The target is imidazole glycerol phosphate synthase subunit hisH from Cyanidium caldarium.

Target sequence: MKNIGIINCGMGNLHSVSNAISNIGFNPVIINASKDLVSFACSALVLPGVGSFDLAIDRLEKKNLIEPVKLWIQEDRPFVGICLGLQLLFEGSDEGSKPGLKIFNGYVSQFKHSLVKKVPHMGWNKLYFNRFNTIDNLVPHYFHYDLQPWAYFVHSYYIEPKDCYTFNTTSLTFYGKQKIVSSISYNNILATQFHPEKSGLFGLFILKRFLSSY

Starting nanobody, numbered sequentially along its chain: EVQLVESGGGLVQAGGSLRLFCAASGFTFSSHFMAWLRQAPGKRREWVAMIRTGGETDYADSVKDRFTISRDNAKNTVSLQMNSLKPEDTAIYFCATEVWFTGSDFATDYWGQGTQVTVSS

Predicted structure:
Amino acid sequence: MKNIGIINCGMGNLHSVSNAISNIGFNPVIINASKDLVSFACSALVLPGVGSFDLAIDRLEKKNLIEPVKLWIQEDRPFVGICLGLQLLFEGSDEGSKPGLKIFNGYVSQFKHSLVKKVPHMGWNKLYFNRFNTIDNLVPHYFHYDLQPWAYFVHSYYIEPKDCYTFNTTSLTFYGKQKIVSSISYNNILATQFHPEKSGLFGLFILKRFLSSY
Amino acid sequence: EVQLVESGGGLVQAGGSLRLFCAASGFTFSSHFMAWLRQAPGKRREWVAMIRTGGETDYADSVKDRFTISRDNAKNTVSLQMNSLKPEDTAIYFCATEVWFTGSDFATDYWGQGTQVTVSS
């Protein structure tokens, strides 16, 4: 059974993510320090999170996890970002003043009330996929063209990529008049604005497909 | 301002060939995958072919092995080589930016005014 490291940034639903990882046949282990990555021999790393961008960065710094996470990604080891964990991969956020991990070019922006009626974007929403998926069949064949995949969202900020060459947009979502990049991939990175751990069988399947590729 | 201008349409006999062109401007062309859509009279618009920035392609089943999409990032153009044309291929053909699918529907940000292709028997 492979160990999947779940980074504890002191925020959000570690229990829900751990349960999802267990349900799909992996062993979730909680990462509180860089030594845990080595001692658990993790085969993949998950950065979950909800809430404050700056607080998450601060807690990763206090745990000395910023550079180990960057190194993990730099070494092209399997990585999953969820919600805030997607946003932290970028340069920074309107939510705060701290720099992100700067894995990708772009910035995290707050929804504008001229484009959306309610903040946060909370609830189930449709995913739109392109046919050029870098993780073959992120949309399984049992999600046919006549079935619309839905995922669970809860966020007040969304990514605005600066350079679409740095990653592949794997899905989009529309909330009011705002187009949202709802998932991305690059090498061995999968990151979602939605919560796959709360998105039913679709969300679990996405995680299982990605993590089983290693 | 995003502009997509199609050309190369016309009348052709069944079994013939035709090459469509699309000139793109107003956005960073090399950063977007591109597509061709078509719409026959009285029917819904359907996607035909797509091409990624790096040249990977995909096709609708109805045109696979007969049509070839290509792009020239230096000239900001997309083309569609259409071989073995059938009367069923008669439609207005549109150049489009990224096409995204949800079930049987799709969305795209921009498409042109289109060019008419008519295939006679």
């Amino acid at each position: 059974m492979k160990n999947i490291g779940i980074i504890n940034c002191g925020m959000g639903n570690l229990h829900s993510v751990s349960n999802a990882i267990s349900n799909i046949g992996f062993n979730p282990v909680i990462i509180n320090a860089s030594k845990d990555l080595v001692s658990f021999a993790c085969s993949a790393l998950v950065l979950p999170g909800v809430g404050s961008f700056d607080l998450a960065i601060d807690r990763l710094e206090k745990k000395n996890l910023i550079e180990p996470v960057k190194l993990w990604i730099q070494e092209d080891r399997p990585f999953v970002g969820i919600c805030l964990g997607l946003q932290l991969l970028f340069e920074g956020s309107d939510e705060g003043s701290k720099p992100g991990l700067k894995i990708f070019n772009g910035y995290v922006s707050q929804f504008k009330h001229s484009l959306v009626k309610k903040v946060p974007h909370m609830g189930w929403n449709k995913l739109y996929f392109n046919r050029f998926n870098t993780i073959d069949n992120l949309v399984p064949h049992y999600f046919h063209y006549d079935l619309q995949p839905w995922a669970y969202f809860v966020h007040s900020y969304y990514i605005e990529p600066k350079d679409c060459y740095t990653f592949n947009t794997t899905s989009l979502t529309f909330y009011g008049k705002q187009k949202i990049v709802s998932s991305i991939s690059y090498n061995n990175i999968l990151a979602t604005q939605f919560h796959p751990e709360k998105s039913g069988l679709f969300g679990l399947f996405i995680l299982k497909r990605f993590l089983s590729s290693y | 301002e995003v502009q997509l201008v199609e050309s190369g349409g016309g009348l052709v006999q069944a079994g013939g060939s035709l090459r469509l062109f699309c000139a793109a401007s107003g956005f960073t062309f090399s950063s977007h995958f591109m597509a061709w859509l078509r719409q026959a009279p009285g029917k819904r618009r359907e996607w035909v072919a797509m091409i990624r920035t790096g040249g990977e392609t995909d096709y609708a089943d109805s045109v696979k092995d007969r049509f070839t999409i290509s792009r020239d990032n230096a000239k900001n153009t997309v083309s569609l080589q259409m071989n073995s044309l059938k009367p069923e291929d008669t439609a207005i053909y549109f150049c489009a930016t990224e096409v995204w699918f949800t079930g049987s529907d799709f969305a795209t940000d921009y498409w042109g005014q289109g060019t008419q292709v008519t295939v006679s028997s």

All structures and binding effects here are computed, not measured.

## Round 1: Arg52→Gln

What happens when the binder's CDR2 gives up a positive charge through Arg52→Gln? The variant ranks slightly worse than the start, which remains the current lead.

Arg52 lies against target Phe132 and hydrogen bonds to its backbone. With glutamine, the binder cannot be placed reliably, so we cannot say which contacts survive.

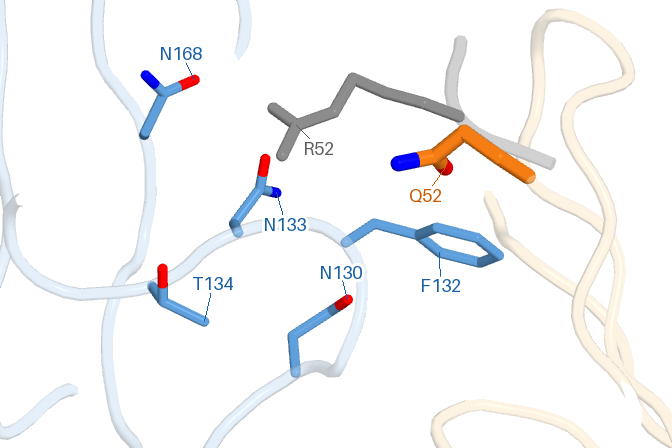
Arg52→Gln near target Asn130, Phe132 and Asn133, with the old side chain gray, the new one orange and target residues blue. Each close-up shows one of several predicted models, with close polar atoms joined by dashes; some don't hold up in repeat predictions, and the text doesn't count them.

## Round 2: Glu56→Val

Does Glu56→Val, a hydrophobic swap in CDR2, make a difference? It scores level with the start and is not kept.

Glu56 rests on target Phe132, whereas valine only grazes it, and binder Met50 loses contact with target Arg131. Neither contact appears decisive.

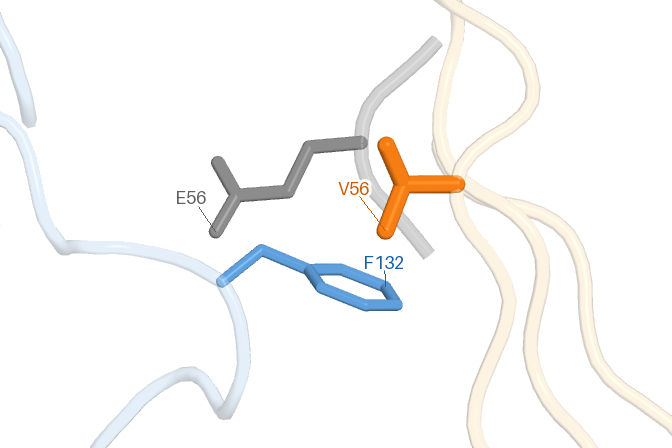
Glu56→Val beside target Phe132.

## Round 3: Arg52→Asn

How about a shorter amide in CDR2, Arg52→Asn? This ranks better than the start and becomes the current lead.

Asn52 still leans on target Phe132, without arginine's hydrogen bond to the backbone. Removing the charge cannot be the whole explanation, since glutamine does that too. A compact side chain may simply fit more easily beside this target loop.

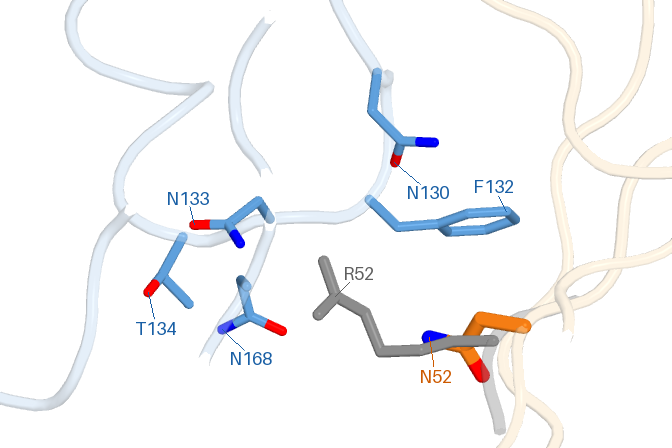
Arg52→Asn near target Asn130, Phe132 and Asn133.

## Round 4: Ser104→His

Moving to CDR3, what should we expect from Ser104→His? The ranking is about the same, and serine stays.

Ser104 only brushes target Tyr145. His104 forms a backbone-to-backbone hydrogen bond with it and meets target Asp146, while binder Phe33 reaches target Phe167. However, the backbone bond between binder Gly103 and target Leu147 disappears, so gains and losses may cancel.

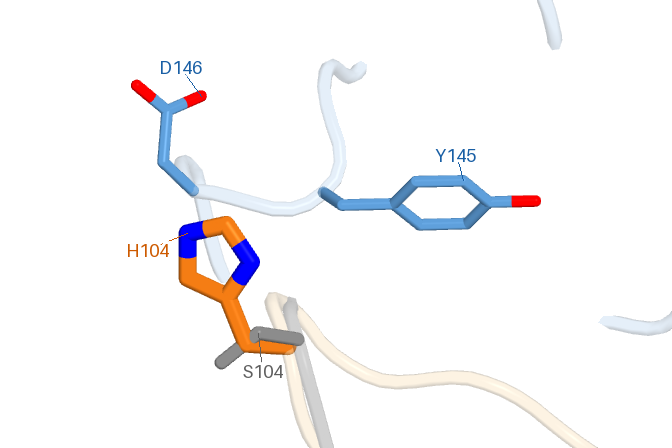
Ser104→His with target Tyr145 and Asp146.

## Round 5: Trp100→Asn

What if CDR3 trades a large aromatic for a small polar group, Trp100→Asn? The variant scores far below the current lead and is dropped.

Trp100 spreads across target Tyr128, Phe129, Asn130, Thr169, Thr170, Ser171 and Leu172, a surface made mostly of strands. With asparagine, no trustworthy arrangement of the complex emerges. The broad indole ring probably serves as an anchor.

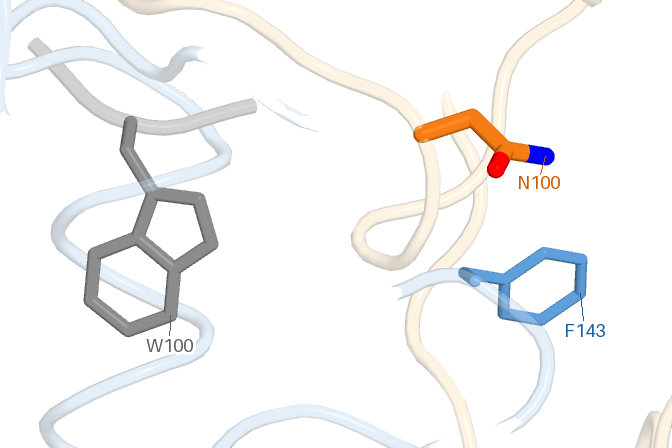
Trp100→Asn, with the old binder laid onto the new pose and target Phe143 drawn.

## Round 6: Asp105→Gln

Where does Asp105→Gln, a longer and neutral side chain in CDR3, land? It scores slightly below the current lead, so it is set aside.

Asp105 has no stable contact with the target, while Gln105 hydrogen bonds to target Gln148. Binder Phe33 and Thr53 pick up target Thr166 and Phe167, respectively, and binder Trp100 exchanges target Ser171 for Asn133. That shift around the tryptophan may offset the additions.

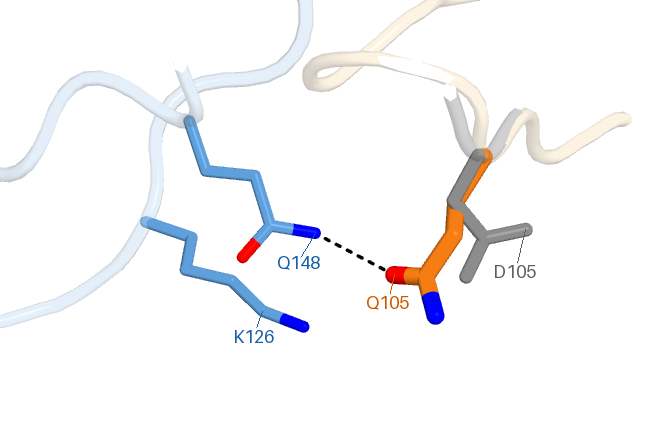
Asp105→Gln near target Lys126 and Gln148.

## Round 7: Asp105→Glu

And if the same side chain lengthens but keeps its charge, as in Asp105→Glu? The design ranks better, and the current lead now carries Arg52→Asn/Asp105→Glu.

Where aspartate finds no lasting partner, Glu105 forms a salt bridge with target Lys126 and a hydrogen bond with target Gln148. Aspartate has the charge and glutamine has the length, which suggests that pairing with this lysine takes both.

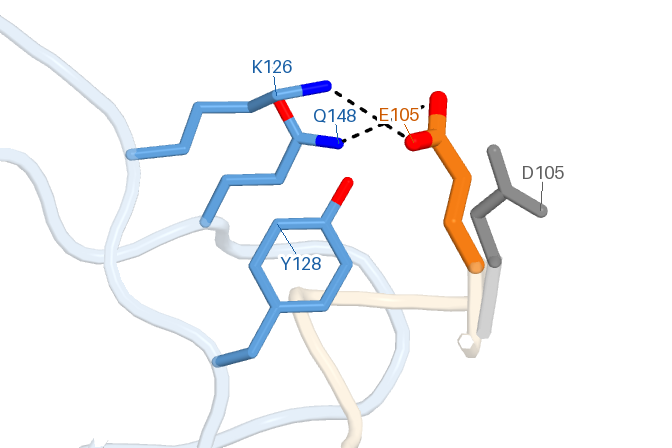
Asp105→Glu with target Lys126, Tyr128 and Gln148.

## Round 8: Ala107→Phe

What does an added ring do in CDR3, with Ala107→Phe? It roughly ties with the current lead, which keeps alanine.

Both side chains touch target Tyr128 and Phe174. Binder Thr102 gains contact with target Lys126, but binder Asp109 stops packing against target Lys179. Extra bulk alone seems to bring no net benefit.

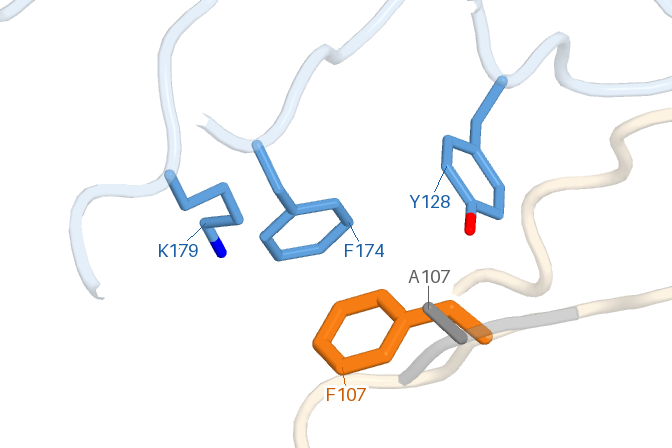
Ala107→Phe among target Tyr128, Phe174 and Lys179.

## Round 9: Thr102→Arg

How does a long, positive side chain fare in CDR3, with Thr102→Arg? It ranks slightly worse and is not carried forward.

Thr102 touches target Tyr128 and hydrogen bonds to the backbone of target Leu127. Arginine reaches further, bonding instead to the backbones of target Gln148 and Pro149, but it brings its charge close to target Lys126. Although new hydrogen bonds form elsewhere, binder Val99 and Gly103 lose their backbone bonds to target Asn130 and Leu147. Repulsion and these losses plausibly outweigh the gains.

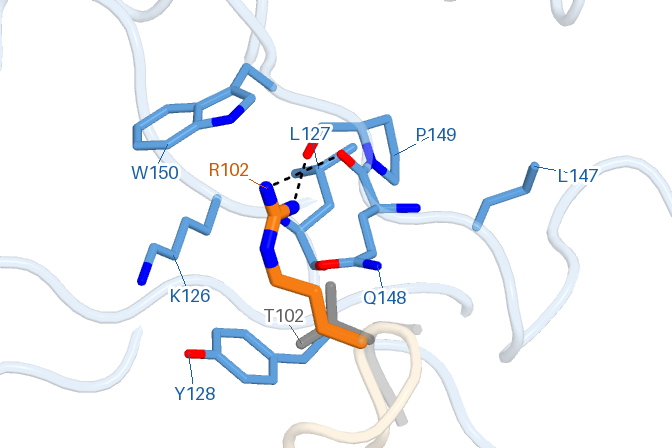
Thr102→Arg with target Lys126, Leu127, Tyr128, Gln148 and Pro149.

## Round 10: Gly103→Ile

Suppose the neighbouring CDR3 glycine acquires a side chain through Gly103→Ile: what follows? The variant scores below the current lead, and glycine stays.

Ile103 lies along the target loop from Tyr145 to Pro149, but glycine's backbone bond to target Leu147 is gone, as is the bond from binder Thr102 to target Leu127. New contacts elsewhere do not make up the difference. A branched residue may prevent the backbone shape that those bonds require.

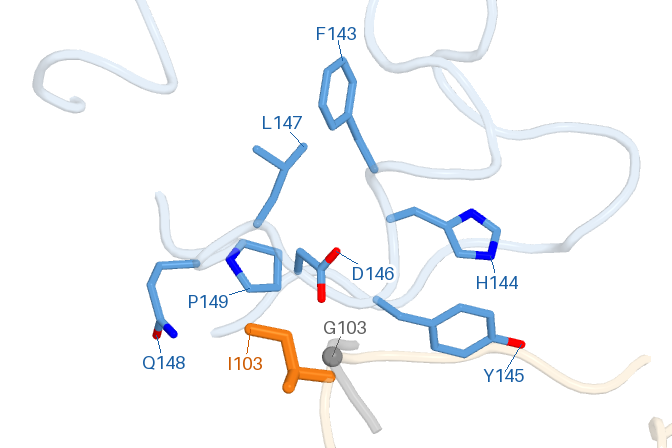
Gly103→Ile beside the target stretch from Phe143 to Pro149.

## Round 11: Ala107→Tyr

What about a ring bearing a hydroxyl in CDR3, Ala107→Tyr? This scores above the current lead and joins the changes already kept.

Like alanine, tyrosine sits against the target's strand residues Tyr128 and Phe174. As with phenylalanine, binder Asp109 loses its packing against target Lys179. The comparison between the rings points to the hydroxyl, perhaps because it suits a partly exposed site, but the contacts do not explain the gain.

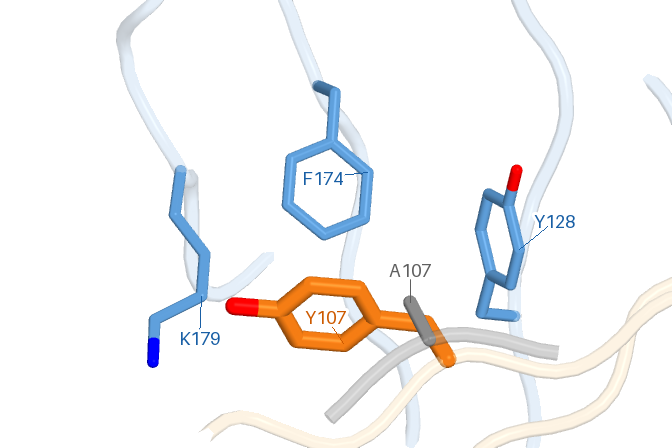
Ala107→Tyr among target Tyr128, Phe174 and Lys179.

## Round 12: Phe101→Tyr

How does a hydroxyl behave on another CDR3 ring, in Phe101→Tyr? Here the design ranks worse, leaving the current lead in place.

Both residues make a backbone bond with target Phe129 and touch target Arg131. Tyrosine, though, leaves target Phe143 for His144, and binder Asp58 loses contact with target Phe132. Binder Ser31 and Glu105 gain hydrogen bonds, but the nonpolar contact with Phe143 may matter more.

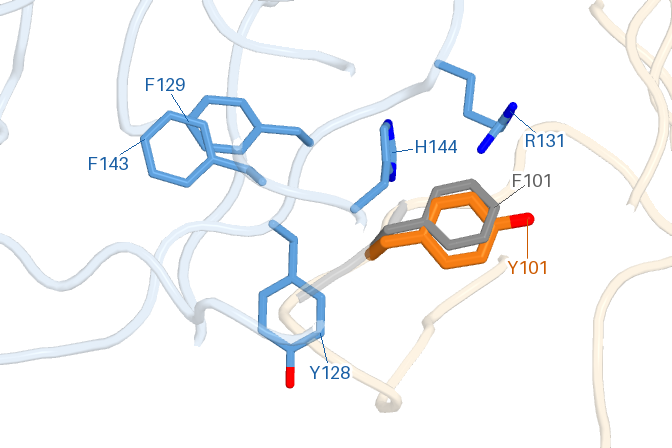
Phe101→Tyr with target Phe129, Arg131, Phe143 and His144.

## Round 13: His32→Leu

Turning to CDR1, what is the effect of His32→Leu? The variant scores below the current lead, so histidine is retained.

His32 rests against target Tyr165, while leucine makes no consistent contact. Target Asn130 also changes partners, losing binder Phe33 and the backbone bond from Val99 while gaining binder Glu98. Histidine's flat ring may both suit the tyrosine and help position the neighbouring binder residues.

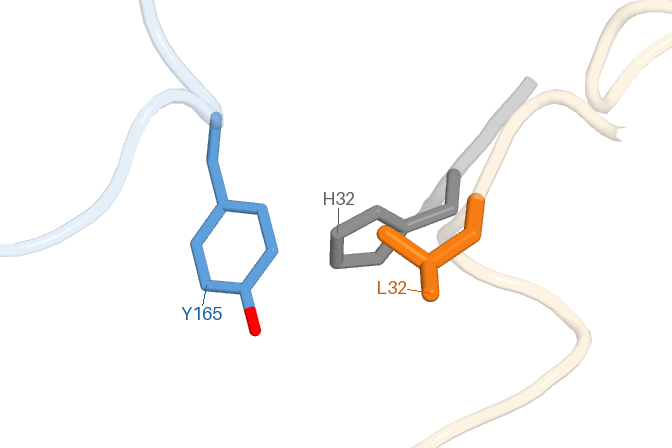
His32→Leu beside target Tyr165.

## Round 14: Trp100→Gln

What does the longer amide do in place of the CDR3 tryptophan, Trp100→Gln? It ranks far worse than the current lead and is discarded.

Trp100 covers target Tyr128 to Asn130, along with Thr169, Ser171 and Leu172. Glutamine, like asparagine, leaves the binder's placement uncertain. Presumably neither amide can replace such a wide, largely nonpolar face.

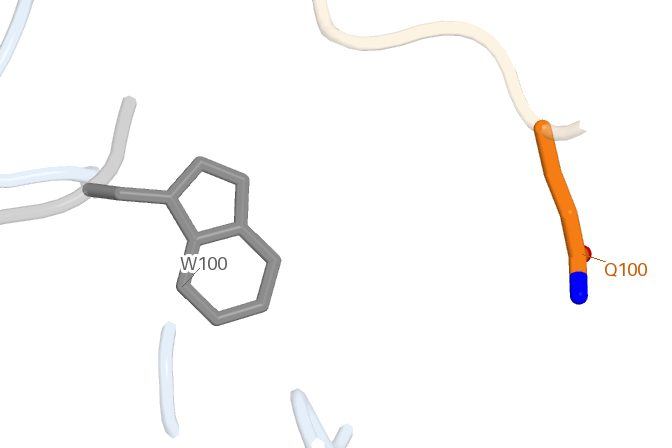
Trp100→Gln, with the old binder laid onto the new pose and no target residue close enough to draw.

## What the target favors

The best design carries Arg52→Asn/Asp105→Glu/Ala107→Tyr. It ranks far better than the start, and its interface is predicted with moderate confidence.

Final sequence: EVQLVESGGGLVQAGGSLRLFCAASGFTFSSHFMAWLRQAPGKRREWVAMINTGGETDYADSVKDRFTISRDNAKNTVSLQMNSLKPEDTAIYFCATEVWFTGSEFYTDYWGQGTQVTVSS

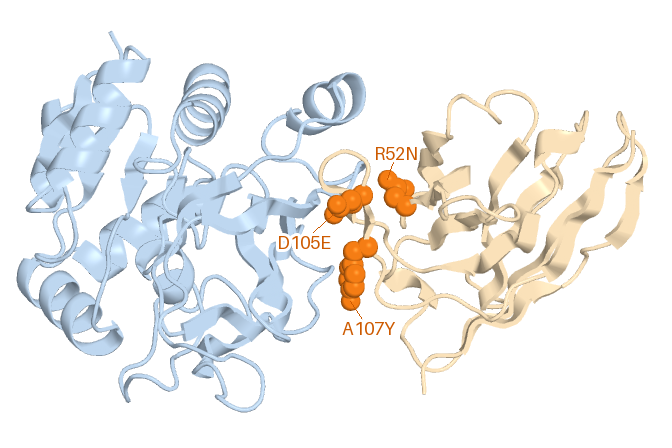
The final complex, with the target pale blue, the binder pale orange and side chains that differ from the start as orange spheres.

So what does hisH want from a binder? The predictions favor a CDR3 laid against the target strand from Lys126 to Phe129. On the binder, that means a large aromatic anchor at Trp100, a nonpolar ring at Phe101, and small residues at Thr102 and Gly103 that preserve hydrogen bonds to the target backbone. Binder position 105 does best with an acid long enough to reach target Lys126, and position 107 with tyrosine against target Tyr128 and Phe174.

Around this core, the models favor binder His32 against target Tyr165 and a compact Asn52 against target Phe132. Binder Asp58 and Asp109 form salt bridges with target Arg131 and Lys179, though no change tests them directly. Binder positions 56 and 104 tolerate the replacements tried.

The predictions argue against amides at binder position 100, a hydroxyl at 101, a positive charge at 102, bulk at 103 and leucine at 32. They also suggest that added contacts are a poor trade when they cost existing backbone hydrogen bonds.